The residue to look for first on this target is a tryptophan: a broad aromatic surface on a helix, with acidic side chains close by. The target is a helicase from Phenylobacterium, possibly one domain of it, and the binder is a 67-residue, three-helix minibinder. All structures and binding outcomes described here are computed; none has been measured.

Target sequence: MGSRRQAESGGASVRAVSRRTLLAGASAVAVPVAAPIAGPAGLPPAAPELRSPTGGHLVRSWLRIDAQIERLQTRWARLEAWLVREHRWCELSPAEQQALPWARELRDIDGCLEVLFEKRDALIGRLPVDGAADLTELAERLEVVERLIVADEHPEANALVRGVRSDLQAWTASGMPSSGLKDVSGQV

Starting binder, the first parent sequence: NERDKRFLEWLFQRIVRYHRWRLGRAKKSVRRMLQELRELLENNPQFAPYREEFLQMIAEMEEIVDQ

Backbone model:
Amino acid sequence: MGSRRQAESGGASVRAVSRRTLLAGASAVAVPVAAPIAGPAGLPPAAPELRSPTGGHLVRSWLRIDAQIERLQTRWARLEAWLVREHRWCELSPAEQQALPWARELRDIDGCLEVLFEKRDALIGRLPVDGAADLTELAERLEVVERLIVADEHPEANALVRGVRSDLQAWTASGMPSSGLKDVSGQV
Amino acid sequence: NERDKRFLEWLFQRIVRYHRWRLGRAKKSVRRMLQELRELLENNPQFAPYREEFLQMIAEMEEIVDQ
């Protein structure tokens, strides 16, 4: 029969199927961090590091911005999921939603995300495509590629890039110090 | 009823948000989500009063995704 306990169905099965599909999409932002809800979502003031942008610095800046986006998306998704459970968010009118204090936090996060998306987008065209200084920088560039290739849509390509990045990181850990010692002419 | 319409609007807006959050790089996933919403609308009589409106919204979003 294969009908495995969809009996609470009717409207519930409709909601369950849609939620699973949509939550999988939202949860692809990754829910591994249970961020404490200790404070409202004020963005921490980010100290700008604008002294000497190099190619490696641009790649690291992109990765830092992307991580910040991921944290905010996760916070947004967790807050909305809580609103759905505790305040029936998906059943409220727009006016009822806006009357809840947490609606402002969702909008504040959306505003921050818009700014961060623009910053990340401005960096992507400026990232170096050759001339890496070392294997660590190559691994960081591959991390950018890994984040751009959505694993849900391209799982084999994402896995191959991740594997190459891991290999580069392992080679960096094993190779750089011994090369330098050889140049000092292993006199002992 | 009004709660059913709000629920459908909420589902559709989550799909739109996911597309924007992925900067259009997750088109296969978005197409799958839109197809599941289409099937929800077509297979559930309780949504019949809203079916035409939401099928049109889905079609417009599919065109955006396909660009």

That tryptophan is W76. In the starting model, binder W21 and R17 rest against it, and R17 also forms a salt bridge with target D110. Further along binder helix 1, R14 and W10 both engage target E80, F7 meets C90, and R3 pairs with E91. At the start of binder helix 2, the backbones of K27, K28 and S29 hydrogen-bond to target E153. Each mutant below is compared with the parent sequence current at that point.

## Trial 1: F7H/R25L/K28E

The F7H/R25L/K28E mutant is predicted to bind much worse, so the parent sequence stays. In the parent, F7 rests against target C90, loop residue R25 lightly touches L148, V150 and E153, and K28 lies along E153. The mutant cannot be placed reliably, so its new contacts are unknown. One likely factor is K28E, which would put a negative charge beside E153, but the three changes are not separated.

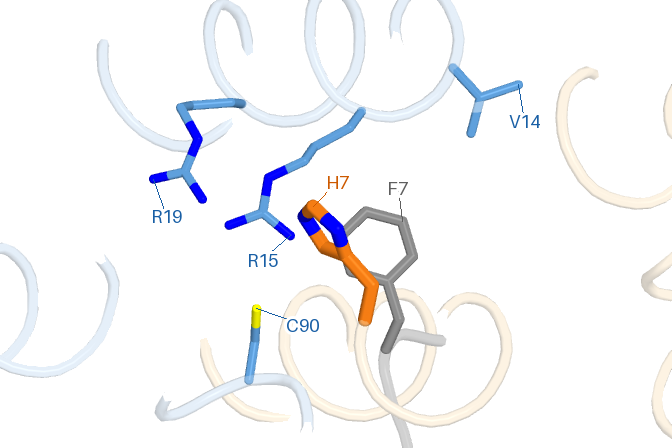
F7H laid onto the parent's pose, with the old side chain gray, the new one orange and target residues including R19 and C90 blue. Throughout, dashed lines are the polar contacts of just the one model drawn; the text follows the consensus of the predictions, so the two can differ.

## Trial 2: F7K/L11I/E36R

The F7K/L11I/E36R mutant is predicted to be strongly damaging, and the parent sequence is kept. The binder settles in a different pose. K7 now lies against target E91 instead of C90, while residue 11 has no lasting contact before or after. R36 gains a side-chain hydrogen bond to the backbone of L127 and rests on V129, where E36 only grazed V17. Charged lysine probably suits the C90 surface less well than phenylalanine, though the other changes may contribute.

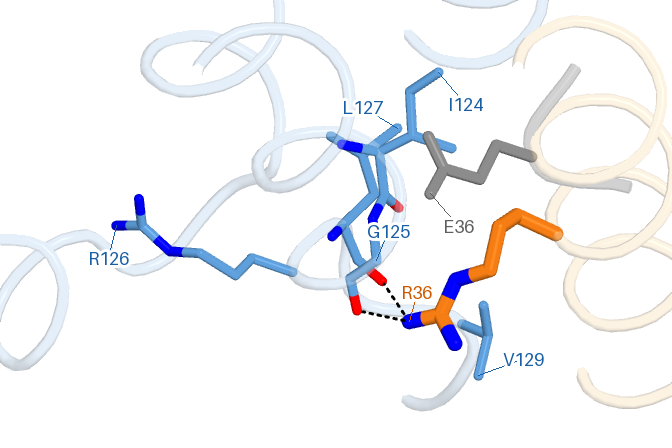
E36R in the new pose with the old binder laid onto it, near target L127 and V129.

## Trial 3: D4L/R6Y

The D4L/R6Y mutant is predicted to bind much worse than the parent sequence, which carries on unchanged. Both positions are in helix 1. D4 has no lasting target contact in the parent, and R6 sits against target S93. The mutant's placement is too uncertain to show what L4 or Y6 would touch, so the contacts do not explain the loss or assign it to either change.

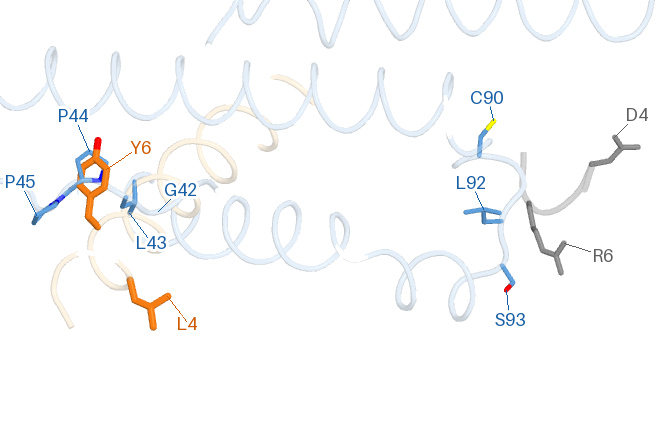
D4L and R6Y laid onto the parent's pose, near target C90, L92 and S93.

## Trial 4: Y18I/K27S/Q46E

The Y18I/K27S/Q46E mutant is predicted to bind worse, and the parent sequence remains. The pose shifts, moving residue 18 from target G25 to V29. S27 keeps the hydrogen bond to E153 because the binder's backbone makes it, not the side chain. Residue 46, in helix 3, has no lasting contact in either model. Nothing here clearly accounts for the drop.

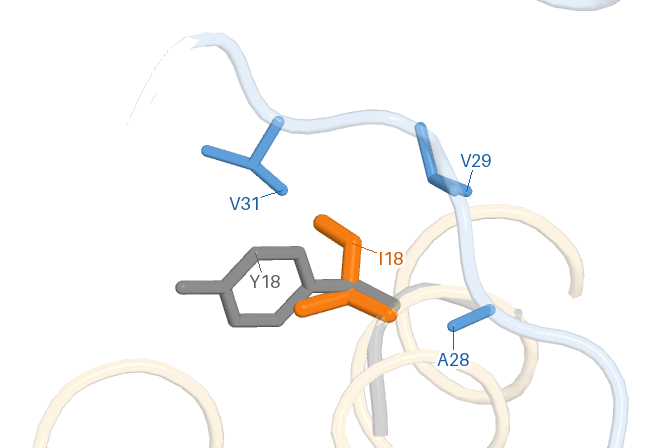
Y18I in the new pose with the old binder laid onto it, near target A28, V29 and V31.

## Trial 5: R6Y/R32K

The R6Y/R32K mutant is predicted to be highly advantageous and becomes the new parent sequence, carrying both changes. R6 met only target S93; Y6 spreads across E91, L92, S93 and P94. An aromatic ring probably suits this mixed, partly nonpolar patch better than arginine does. R3 exchanges its salt bridge with E91 for one with E96 and adds a side-chain hydrogen bond to E91's backbone, while S29 gains a hydrogen bond to E153. Residue 32 has no lasting target contact before or after. R6Y was also present in trial 3, which casts suspicion on D4L there, although R32K differs too.

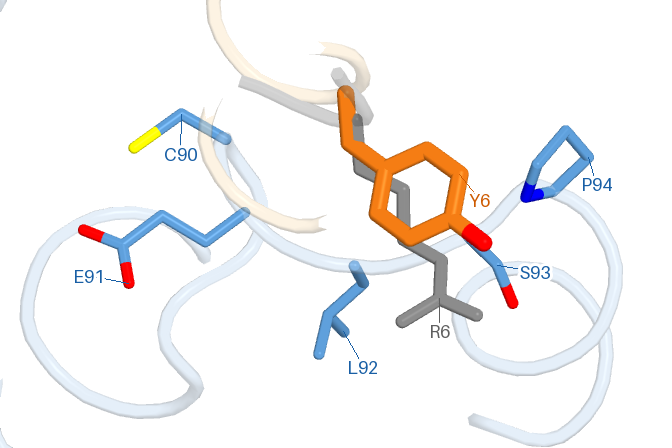
R6Y beside target E91, L92, S93 and P94.

## Trial 6: R25E/Q46E

The R25E/Q46E mutant is predicted to bind much worse, so the trial 5 sequence remains the parent. R25 lightly touches target L148, V150 and E153, and Q46 grazes V14. The mutant has no dependable placement. Reversing the charge at residue 25 probably creates repulsion near E153. Q46E came with a smaller loss in trial 4, but in another parent, so R25E is the stronger suspect without being isolated.

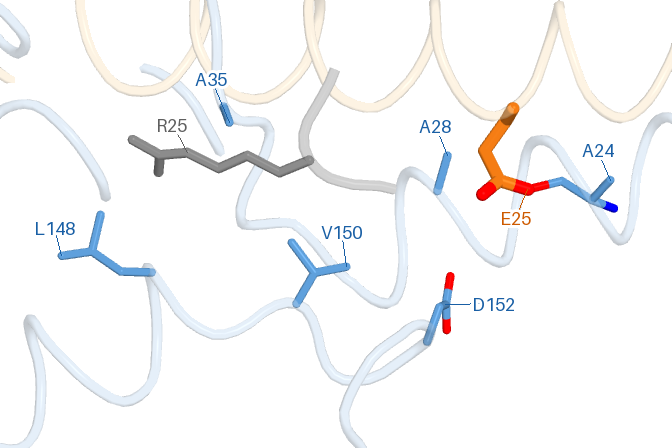
R25E laid onto the parent's pose, near target L148, V150 and D152.

## Trial 7: R14M/R22V

The R14M/R22V mutant is predicted to be severely damaging, and the parent sequence holds. Both residues are in helix 1: R14 forms a salt bridge with target E80, and R22 lies against V150. No trustworthy pose emerges for the mutant. Methionine carries no charge, so the likely loss of the bridge to E80 is a plausible cause, but R22V could share the blame.

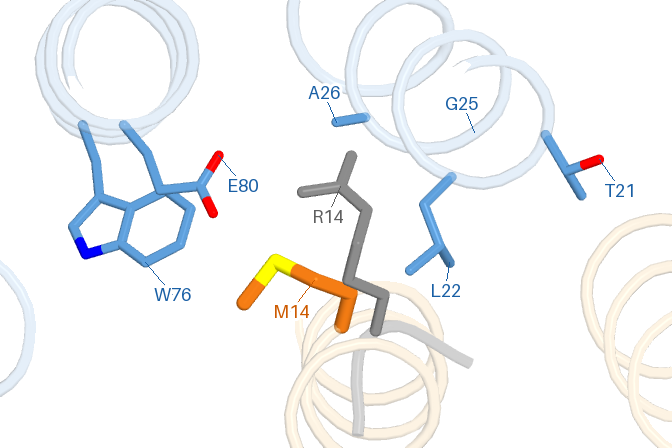
R14M near target L22, W76 and E80.

## Trial 8: L11N/W21V/K28N

The L11N/W21V/K28N mutant is predicted to bind much worse, leaving the parent sequence in place. W21 covers target Q73, W76 and L113, K28 contacts E153, and L11 has no lasting target contact. The mutant's pose is unreliable. Valine is far smaller than tryptophan and probably leaves much of the W76 surface uncovered, but the trial does not separate this from the loss of charge at residue 28.

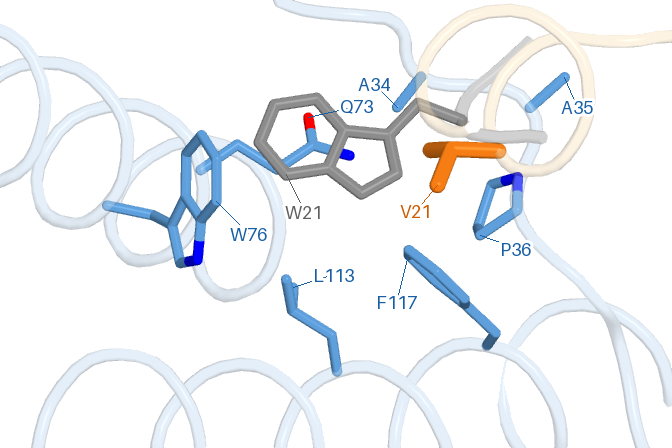
W21V laid onto the parent's pose, near target Q73, W76, L113 and F117.

## Trial 9: K28R/L40K

The K28R/L40K mutant is predicted to be tolerated, binding about as well as the parent sequence, which is retained. The pose shifts slightly in its contacts: R28 keeps the backbone hydrogen bond to target E153 and adds one from its side chain to E153's backbone. Keeping a positive charge beside this glutamate probably helps explain the tolerance. Residue 40, in helix 2, has no lasting target contact either way.

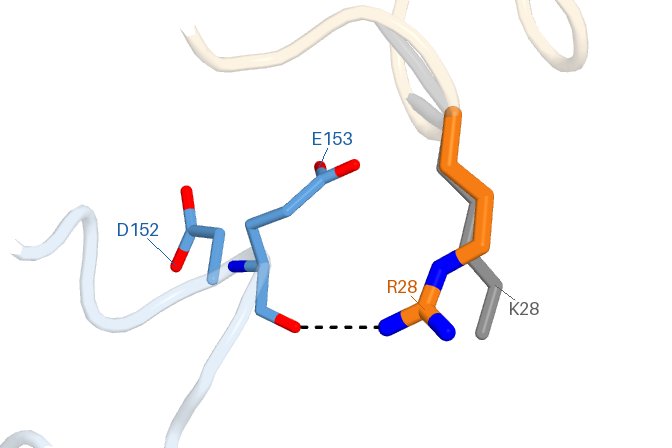
K28R in the new pose with the old binder laid onto it, near target D152 and E153.

## Trial 10: Y18R/A26L/L40P

The Y18R/A26L/L40P mutant is predicted to bind much worse, and the parent sequence stays. In this parent, Y18 rests on target A28 and hydrogen-bonds to D152, loop residue A26 grazes V150 and E153, and L40 has no lasting contact. The mutant cannot be placed with assurance. Proline disfavors helical structure, so L40P may disturb helix 2, but no single change can be held responsible.

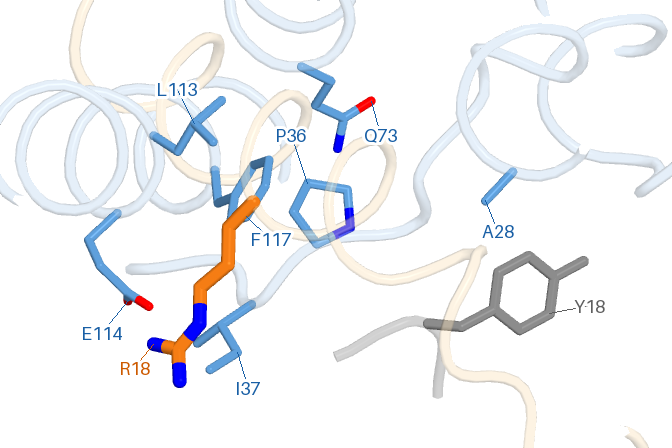
Y18R laid onto the parent's pose, near target A28, L113, E114 and F117.

## Trial 11: F7Y/W10F/L40D

The F7Y/W10F/L40D mutant is predicted to bind about as well as the parent sequence, which is not replaced. Y7 keeps both the backbone hydrogen bond and the side-chain contact with target C90. F10 gives up the hydrogen bond to E80 but still lies against E80, V84 and C90, and also reaches W89. Retaining an aromatic ring at both positions probably explains the tolerance. Residue 40 again has no lasting contact.

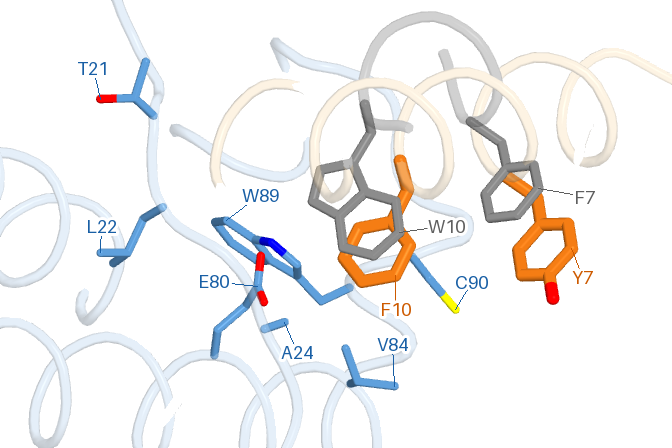
F7Y and W10F near target E80, V84, W89 and C90.

## Trial 12: Y6L/R22L

The Y6L/R22L mutant is predicted to be strongly damaging, so the parent sequence continues. L6 still meets target E91, L92 and S93 but loses P94, and L22 loses V150. R25 moves close to the like-charged R120, while also gaining contact with L148 and a side-chain hydrogen bond to R147's backbone. Losing the aromatic ring at residue 6 probably matters, though R22L is not ruled out.

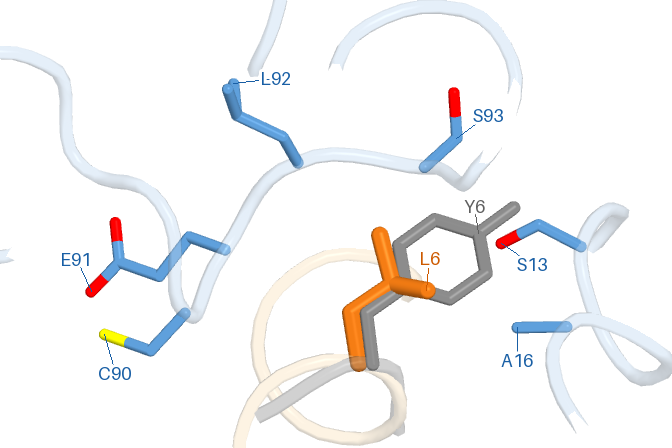
Y6L in the new pose with the old binder laid onto it, near target C90, E91, L92 and S93.

## Trial 13: Y18I/M33F/E36Y

The Y18I/M33F/E36Y mutant is predicted to bind worse, and the parent sequence stands. I18 moves to target V29 and A30, giving up A28 and the hydrogen bond to D152. F33 gains V29, Y36 grazes L22, and F7 also reaches L22, while S29 loses a hydrogen bond to E153. With contacts both gained and lost, the cause remains open.

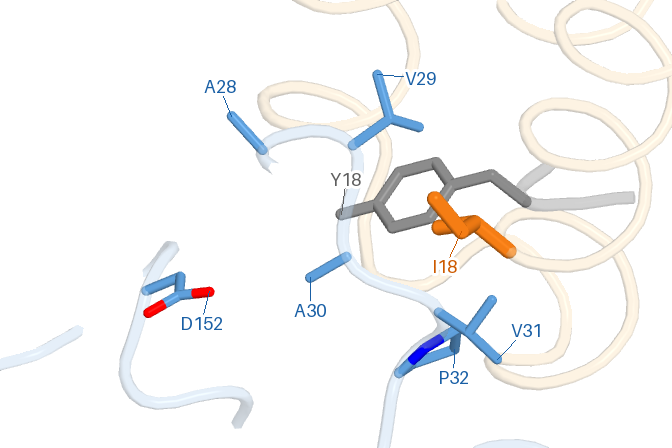
Y18I near target A28, V29, A30 and D152.

## Trial 14: Y18R/R22M/K27P

The Y18R/R22M/K27P mutant is predicted to bind better and becomes the new parent sequence, carrying all three changes. R18 has no lasting target contact, whereas Y18 met A28 and D152. M22 stays on V150, and P27 touches E153 as lightly as K27 did. S29 loses a hydrogen bond to E153, and R25 comes close to the like-charged R120. These contacts do not explain the gain. They do show that Y18R, also present in trial 10, is not harmful in every setting.

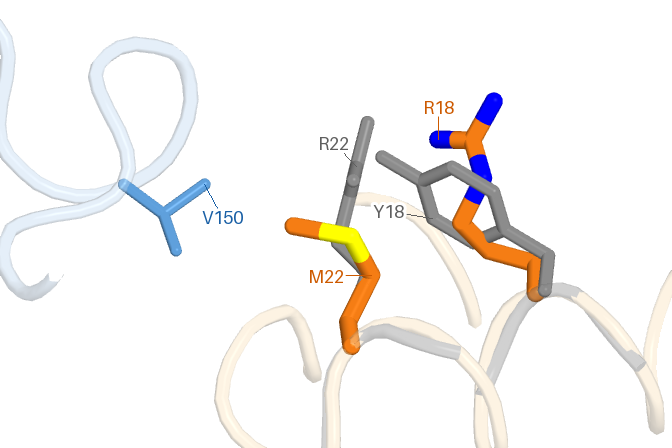
Y18R and R22M in the new pose with the old binder laid onto it, near target V150.

## Trial 15: Y6D/R17M/Q56N

The Y6D/R17M/Q56N mutant is predicted to bind much worse, so the trial 14 sequence remains the parent. Y6 covers target E91 through P94, R17 rests on W76, and helix 3 residue Q56 grazes R19. The mutant lacks a reliable pose. An aspartate at residue 6 would probably be repelled by E91, but R17M also removes a charge and may contribute.

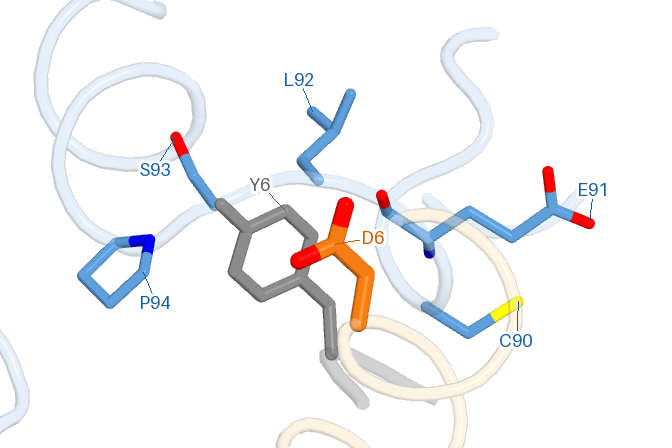
Y6D laid onto the parent's pose, near target E91, L92, S93 and P94.

## Trial 16: Y6D/E60D

The Y6D/E60D mutant is predicted to bind worse, and the parent sequence is kept. D6 only skims target C90, E91, L92 and S93, and F7 loses its backbone hydrogen bond with C90. In helix 3, E60 gives up its salt bridge with R19 and its contact with L23, perhaps because aspartate is shorter. The two changes cannot be weighed separately.

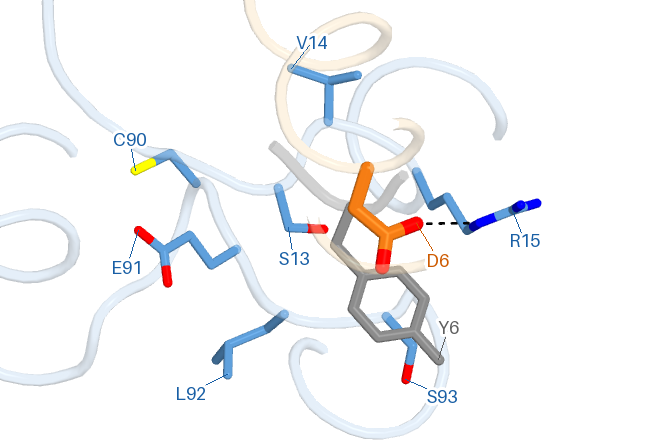
Y6D near target C90, E91, L92 and S93.

## The final sequence

The overall best is the trial 14 mutant, which carries R6Y/Y18R/R22M/K27P/R32K relative to the start. It is predicted to bind much better than the starting binder.

Final binder: NERDKYFLEWLFQRIVRRHRWMLGRAPKSVRKMLQELRELLENNPQFAPYREEFLQMIAEMEEIVDQ

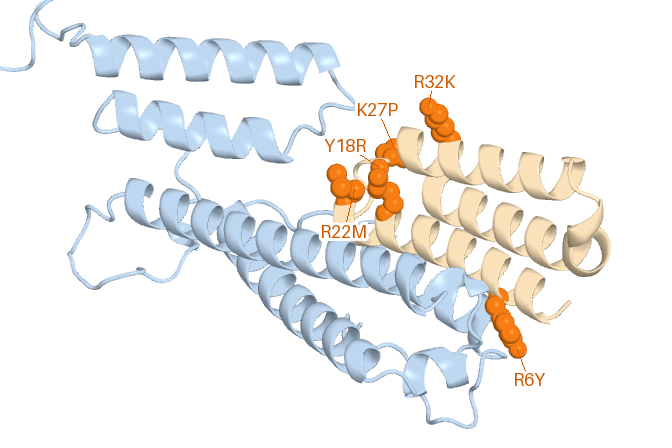
The whole final complex, with the target pale blue, the binder pale orange and the side chains that differ from the start as orange spheres.

## What this target wants from a binder

The predictions favor a binder whose first helix carries most of the interface. At residue 6, they favor tyrosine over E91, L92, S93 and P94; leucine and aspartate both came with losses, though always alongside other changes. Residues 7 and 10 want aromatic rings against C90 and the E80/V84 surface, and phenylalanine or tyrosine at 7 and tryptophan or phenylalanine at 10 look acceptable. W21 is best kept large and aromatic over W76, although its one replacement was not tested alone.

Positive charge suits the acidic parts of the site. R3 pairs with E96, R20 with E114, and K28 sits beside E153, where arginine also serves. R14 is worth keeping near E80, with the same doubt about combined changes. In helix 3, E60 answers the target's R19, and shortening it is a risk.

Residue 22 appears to favor methionine against V150, while residue 18 has no settled rule: arginine appears in both a much weaker mutant and the best one. Residue 40 tolerates lysine or aspartate, but proline there is suspect. Above all, the predictions advise against negative charge near E91 or E153, and against trading the aromatic residues of helix 1 for small or charged ones.